Biochemist: The target is a glyoxalase/fosfomycin resistance/dioxygenase domain-containing protein from a Chloroflexota bacterium: MAYPVTHFEVIGKDNKKLRDFYSKAFDWKLTDAPEDYAMVDTGANGHGIGGGIGPSRNGKSSVTFYIEAEDLKATLAKVERLGGKTVMPPMKAGPVELAAPRKGPPRLAAFARRPQPNRNRRPPLRY

The starting nanobody, numbered sequentially, is: QVQLQESGGGLVQPGGSLRLSCAASGFFFDSFVDSWVRQAPGKGLEVVSDILGRGRFKYYADSVRGRFTISRDNAKNTLYLQMNSLKPEDTAVYYCAKYFISQFKITAYYRGPGTQVTVSS

In silico complex, binder last:
Amino acid sequence: MAYPVTHFEVIGKDNKKLRDFYSKAFDWKLTDAPEDYAMVDTGANGHGIGGGIGPSRNGKSSVTFYIEAEDLKATLAKVERLGGKTVMPPMKAGPVELAAPRKGPPRLAAFARRPQPNRNRRPPLRY
Amino acid sequence: QVQLQESGGGLVQPGGSLRLSCAASGFFFDSFVDSWVRQAPGKGLEVVSDILGRGRFKYYADSVRGRFTISRDNAKNTLYLQMNSLKPEDTAVYYCAKYFISQFKITAYYRGPGTQVTVSS
Repeated sequence: MAYPVTHFEVIGKDNKKLRDFYSKAFDWKLTDAPEDYAMVDTGANGHGIGGGIGPSRNGKSSVTFYIEAEDLKATLAKVERLGGKTVMPPMKAGPVELAAPRKGPPRLAAFARRPQPNRNRRPPLRY
Repeated sequence: QVQLQESGGGLVQPGGSLRLSCAASGFFFDSFVDSWVRQAPGKGLEVVSDILGRGRFKYYADSVRGRFTISRDNAKNTLYLQMNSLKPEDTAVYYCAKYFISQFKITAYYRGPGTQVTVSS
């Protein structure tokens, strides 16, 4: 069963110029978020995927994309058996875990693992 | 900018069914996680169900597993919760929520005003 790509990120040092370029060139719709991030709608009626445009923290431009996985540990183990090397082990971000199975793209995303049973999720951060 | 609106709540007898909808408006569709959360009278918030990204992976609280089904229509930008075999314990205000995540942190979170579900004889 293939693993879908569901989200992309375009990262650049001049984030405002980057946002302006994509919105004018491709008619992407942008919604502001904290820390100069923009949430991106690239398609009408759910066609394609959405993403984000964000500032570079190391002065370099980059692109990444996110692959959904059911279980990050199992997926990372599979990648390592295929000769890969985990660069970033699973890290929680709210209700999801993210990992990096190599330098550069892609990123992996899955639900944050939950203790069984009776676990309640708490209100997420409000920014 | 982004607004969520729940609908489909109401009064239903035990064993009945309801379908909740959550309409999203704004300029983006691709949250990392969509959630249904409920608050019963006098209780805290309980996560009922989550759906990851474009709807491939789903989570259900043990209290609703097998009875509730979360789904998403990406073309309509609408999240659903099908609730079957309803019990009085399911009485609550039901909220939908969306999480946007980038660079290993939550970049945006939205929650609607909620819709009341009452399960009573």

All structures and outcomes here are computed, not measured.

First comes F29H/F100I. Binder F29 rests against target D41, and F100 against target M39. Is predicted binding up, down or flat?

Structural biologist: Up, so this mutant becomes the reference. H29 hydrogen-bonds to the target's G50 backbone, and I100 reaches target Y37 as well as M39. The polar contact or the broader hydrophobic packing could be responsible.

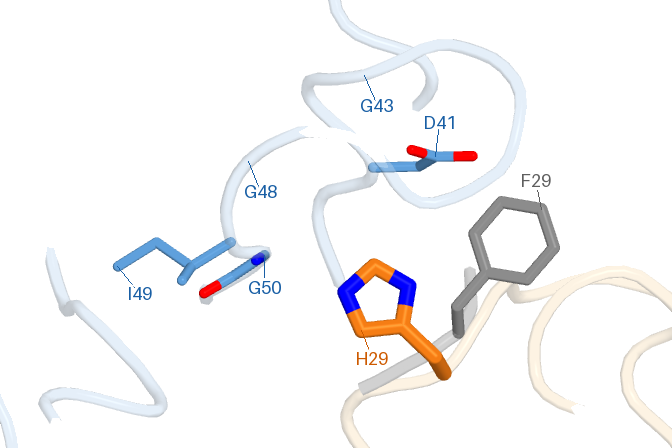
F29H near target D41 and G50, with the old side chain gray, the new one orange and target residues blue. Throughout, dashed lines are the polar contacts of just the one model drawn; some don't hold up in repeat predictions, and the text doesn't count them.

Biochemist: In V33L/S102R, V33 touches target P95 and V96, while S102 hydrogen-bonds to target E9 and touches Y37. Does the mutant retain less predicted affinity than the reference?

Structural biologist: No, about the same, so the reference stays. The pose shifts, L33 trades target V96 for F111, and R102 trades the E9 bond for a salt bridge with target E35. These exchanges may cancel out.

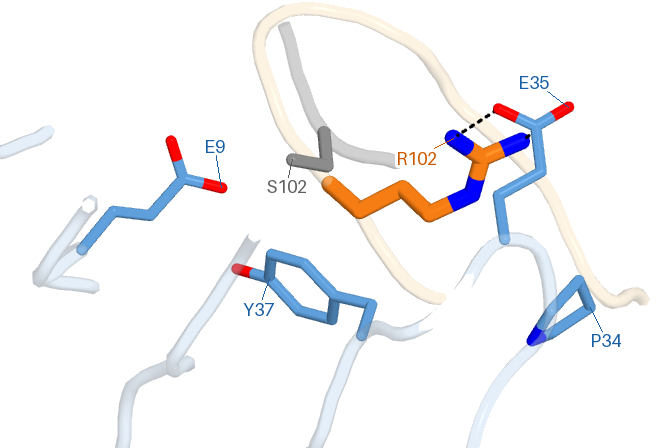
S102R beside target E9, E35 and Y37.

Biochemist: How does F32Y/Y99L change predicted affinity? F32 sits against target H7, Y66 and A109, and Y99 against target P95.

Structural biologist: Probably lowers it. Y32 leaves those partners for target M39, and L99 only grazes P95. The added hydroxyl may fit poorly, though either edit could explain the loss.

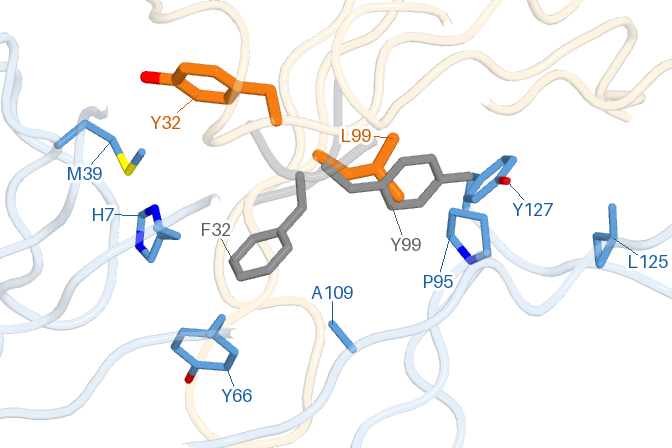
F32Y/Y99L among target H7, M39, Y66 and P95.

Biochemist: For R54S/I106V, R54 hydrogen-bonds to the target's G48 backbone, and I106 touches target A93. Is the mutant expected to bind less well than the reference?

Structural biologist: No, it is predicted to bind better, and both edits carry forward. S54 touches target P4 and bonds to target E68 through backbone and side chain, while V106 keeps A93. Serine's short reach plausibly suits the nearby carboxylate, but its effect isn't isolated.

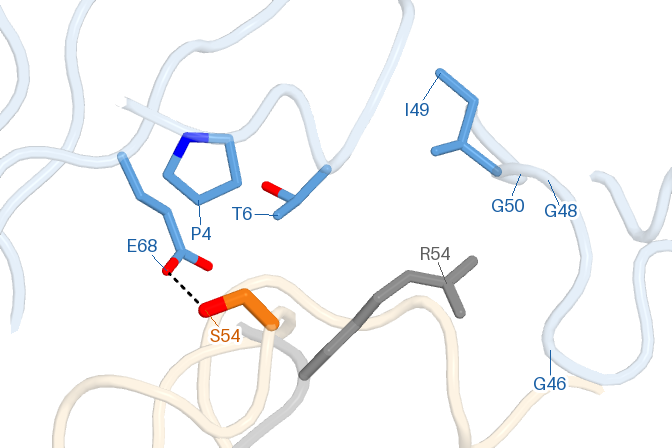
R54S near target P4, G48 and E68.

Biochemist: Next is H29F/G53A. H29 now has no consistent partner, and G53's backbone bonds to target E68. Is modelled binding up, down or flat?

Structural biologist: Flat, so neither is kept. A53 preserves that bond and touches target T6, while F29 finds no partner. Contacts lost elsewhere, with target Y37 and E9, may offset the gain.

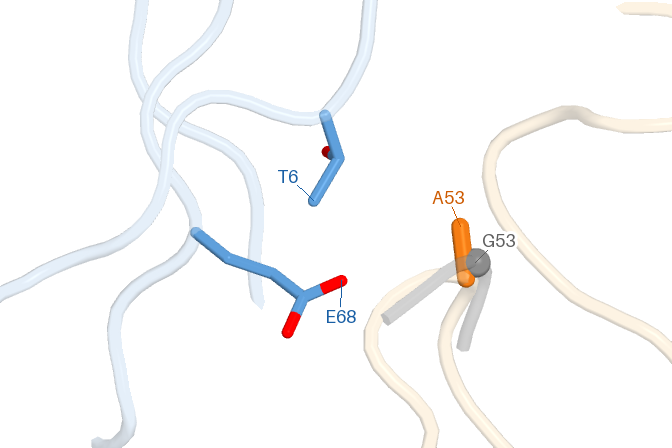
G53A beside target T6 and E68.

Biochemist: Does V33L/F104M retain less predicted affinity? V33 meets target P95 and V96, and F104 nestles among target M88, M91, L98, A99 and R107.

Structural biologist: No, about the same. L33 adds target F111, while M104 loses both target methionines. A flexible hydrophobic chain may cover enough of this patch, or L33 may compensate.

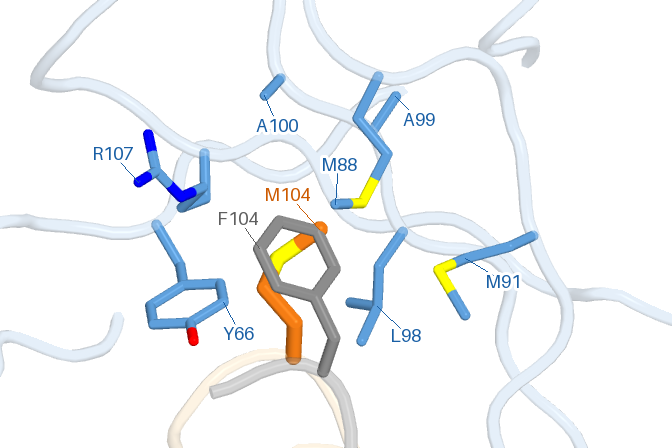
F104M among target M88, M91, L98 and R107.

Biochemist: G53A/F104Y revisits the glycine bonded to target E68 and the ring in that patch. How does it change modelled affinity?

Structural biologist: Probably leaves it unchanged. A53 again touches target T6, and Y104 keeps the ring's partners while hydrogen-bonding to target R107. That bond may only repay the cost of displacing water.

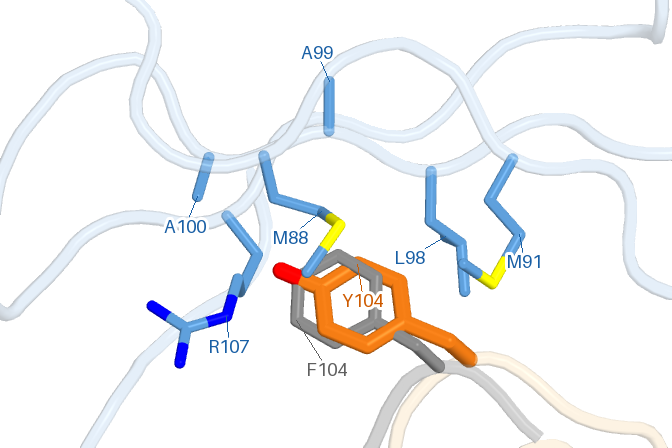
F104Y among target M88, M91, L98 and R107.

Biochemist: In F28N/D30S, F28 has no stable contact, while D30 hydrogen-bonds with target H7 and the G50 and G51 backbones. Would one anticipate a drop in predicted binding?

Structural biologist: No, stronger binding is expected, making this the reference. Both new residues merely brush the target and S102 loses its bond to target E9, but binder S31 now touches and bonds to target H7. Shedding an idle hydrophobic ring, or a charge near target D41, might also help.

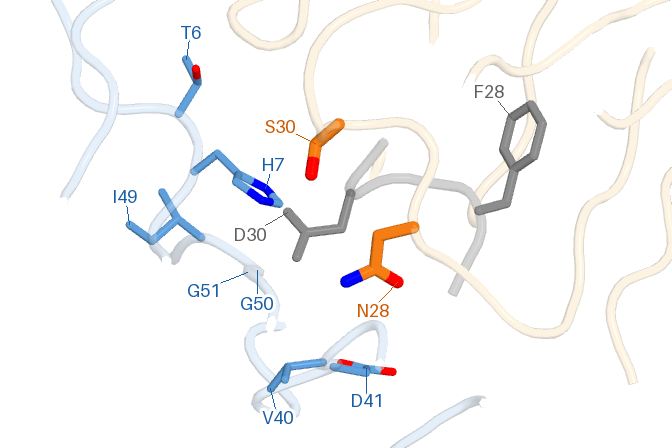
F28N/D30S near target H7, D41, G50 and G51.

Biochemist: Now D50W/S54H. D50 touches target F111 and forms a salt bridge with R114; S54 bonds to target E68. Is predicted binding up, down or flat?

Structural biologist: Down sharply. The pose shifts, with W50 against target P95 and V96, and H54 against target T6. The bridge and serine's bonds vanish, suggesting that bulky rings substitute poorly for these polar links.

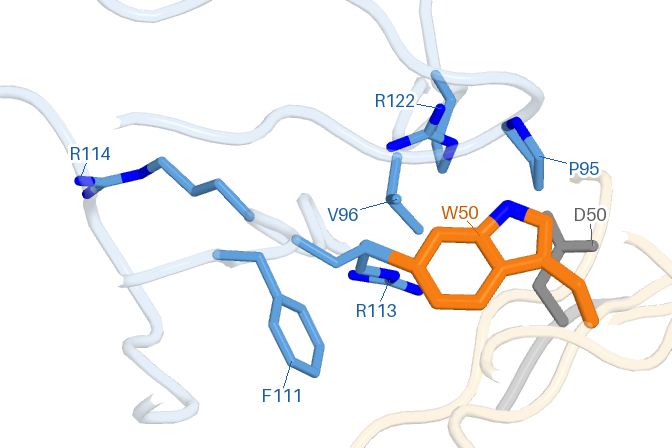
D50W among target P95, V96, F111 and R114.

Biochemist: With F32V/Y59V, F32 contacts target H7, Y66, L98 and A109, and Y59 lies on target F111 and R114. Does the mutant retain less computed affinity?

Structural biologist: Yes, less. V32 keeps only H7, V59 just skims target Q116, and binder S31 loses H7. Valine is probably too short to replace one or both rings.

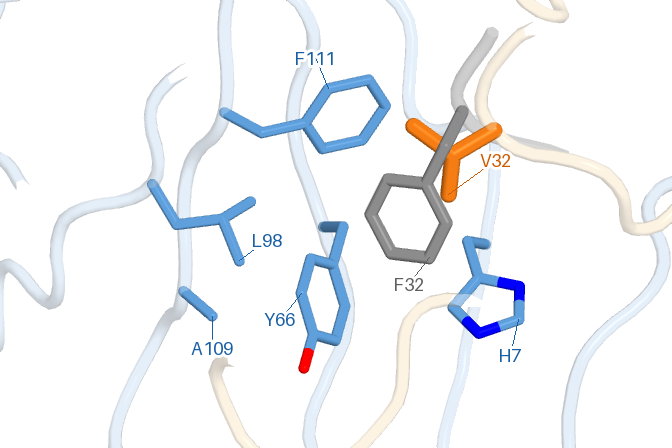
F32V among target H7, Y66, L98 and A109.

Biochemist: How does I100K/Y109K change predicted affinity? I100 rests on target Y37 and M39; Y109 has no regular partner.

Structural biologist: Probably lowers it greatly. K100 keeps only M39, K109 remains unengaged, and the pose shifts, losing bonds to target T31 and H7. Charge on a hydrophobic patch is a likely cause, though K109 may contribute.

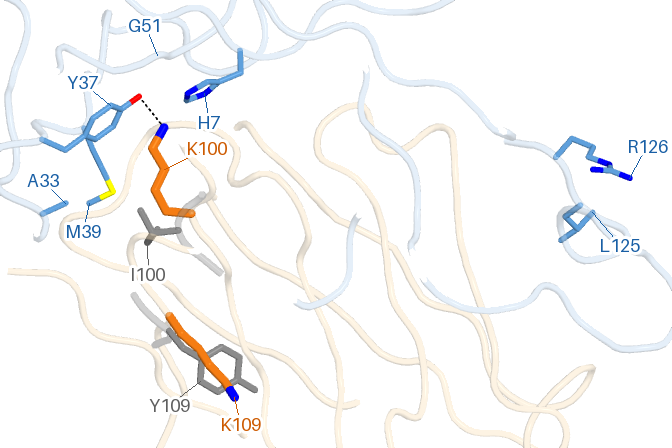
I100K/Y109K with target Y37, M39, L125 and R126.

Biochemist: In S102I/F104Q, S102 touches target Y37, and F104 covers the patch around target L98. Is this mutant expected to bind less well?

Structural biologist: Yes, its predicted binding is weaker. I102 adds target P34, but Q104 holds only target R107, albeit with a hydrogen bond. Since methionine and tyrosine appear tolerated at 104, lost hydrophobic packing seems the likelier explanation.

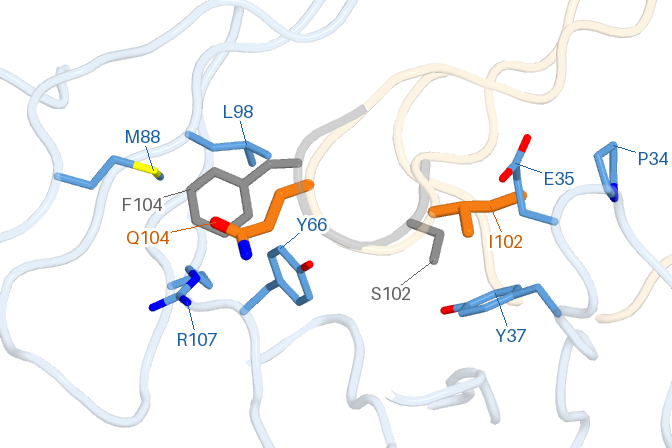
S102I/F104Q near target P34, Y37, L98 and R107.

Biochemist: For Y59D/V106L, Y59 contacts target F111 and R114, and V106 target A93. Is modelled binding up, down or flat?

Structural biologist: Flat, so the reference stands. L106 keeps A93, and D59 keeps F111 while forming a salt bridge with R114. That pairing may make up for the ring in a way valine cannot.

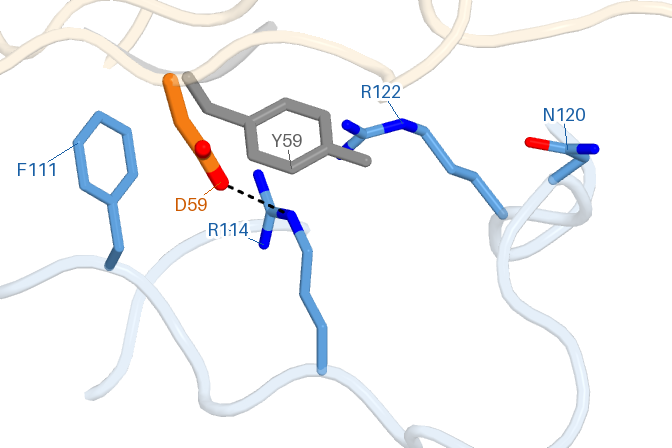
Y59D beside target F111 and R114.

Biochemist: Does G26Q/F57K retain less predicted affinity? G26's backbone bonds to target T31, and F57 spans target E68, A69, E70 and F111.

Structural biologist: Yes, less. K57 forms a salt bridge with E70 but leaves E68 and A69. Q26 loses the T31 bond, and binder S31 loses target H7. Any of these losses could matter.

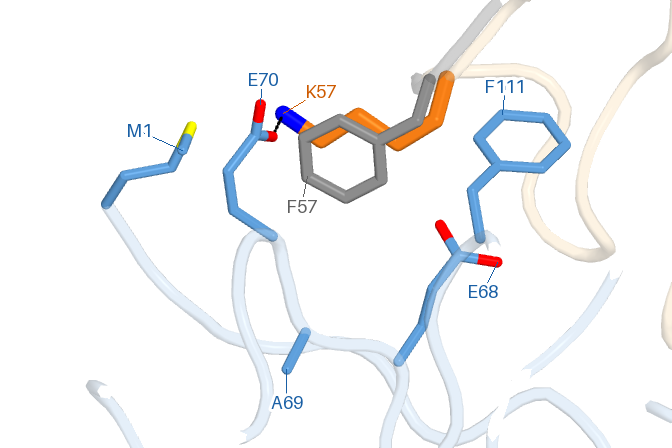
F57K along target E68, A69, E70 and F111.

Biochemist: D50E/F57R replaces that same ring and the aspartate paired with target R114. How does it change computed affinity?

Structural biologist: Probably leaves it unchanged. E50 preserves the bridge, and R57 makes the same contacts as lysine. That hints that G26Q hurts the previous mutant, though the accompanying edits leave this uncertain.

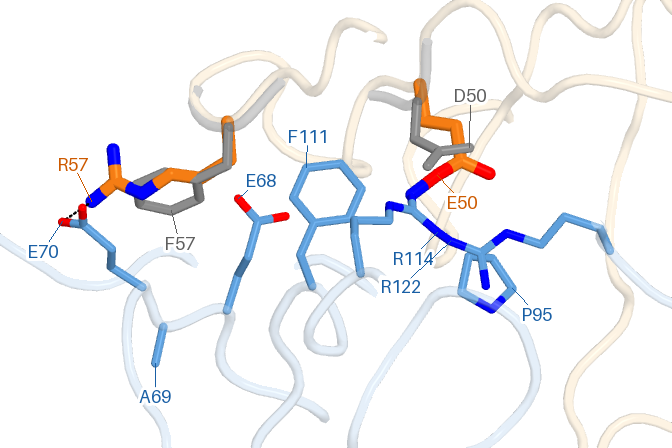
D50E/F57R near target E70, F111 and R114.

Biochemist: In D50S/L52Y, D50 meets target F111 and R114, and L52 target E68, A110 and F111. Would one anticipate a drop in modelled binding?

Structural biologist: Yes, the mutant is expected to bind less well. S50 has no lasting contact, Y52 lies on target V96 and F111, and binder G53 loses its E68 bond. The missing charge or crowding by tyrosine could explain it.

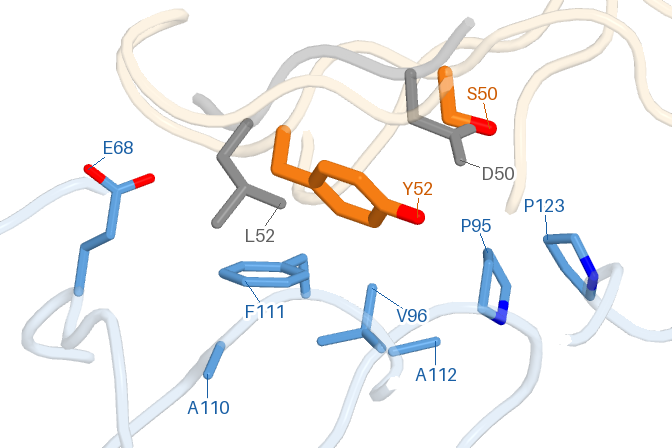
D50S/L52Y among target E68, V96, A110 and F111.

Biochemist: Which design ranks highest overall?

Structural biologist: The one carrying F28N/F29H/D30S/R54S/F100I/I106V, predicted to bind far better than the start, with a confidently modelled interface: QVQLQESGGGLVQPGGSLRLSCAASGFNHSSFVDSWVRQAPGKGLEVVSDILGSGRFKYYADSVRGRFTISRDNAKNTLYLQMNSLKPEDTAVYYCAKYIISQFKVTAYYRGPGTQVTVSS

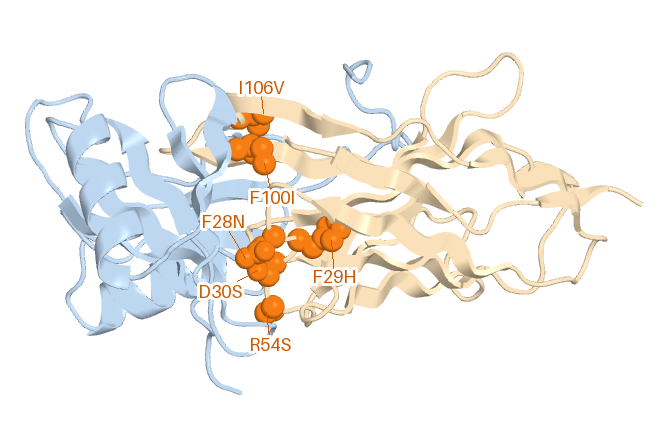
The final complex, target pale blue and binder pale orange, with side chains that differ from the start as orange spheres.

Biochemist: What does this target want from a binder?

Structural biologist: The predictions favor hydrophobic packing supported by specific polar links, although paired edits make each position's role an inference. In CDR1, they favor phenylalanine at 32 against target H7 and Y66, with small polar residues at 28 and 30. In CDR3, they favor isoleucine at 100 on target Y37 and M39, tyrosine at 99 on target P95, and an aromatic residue or methionine at 104 near target L98.

In CDR2, they favor an acid at 50 for target R114, leucine at 52 on target F111, and small residues at 53 and 54 bonding to target E68. Arginine at 57 and aspartate at 59 appear tolerated, each finding an opposite charge.

They argue against valine or tyrosine at 32, bulky rings at 50 and 54, lysine at 100 and glutamine at 104. An extra hydrogen bond or salt bridge does not by itself ensure better predicted binding.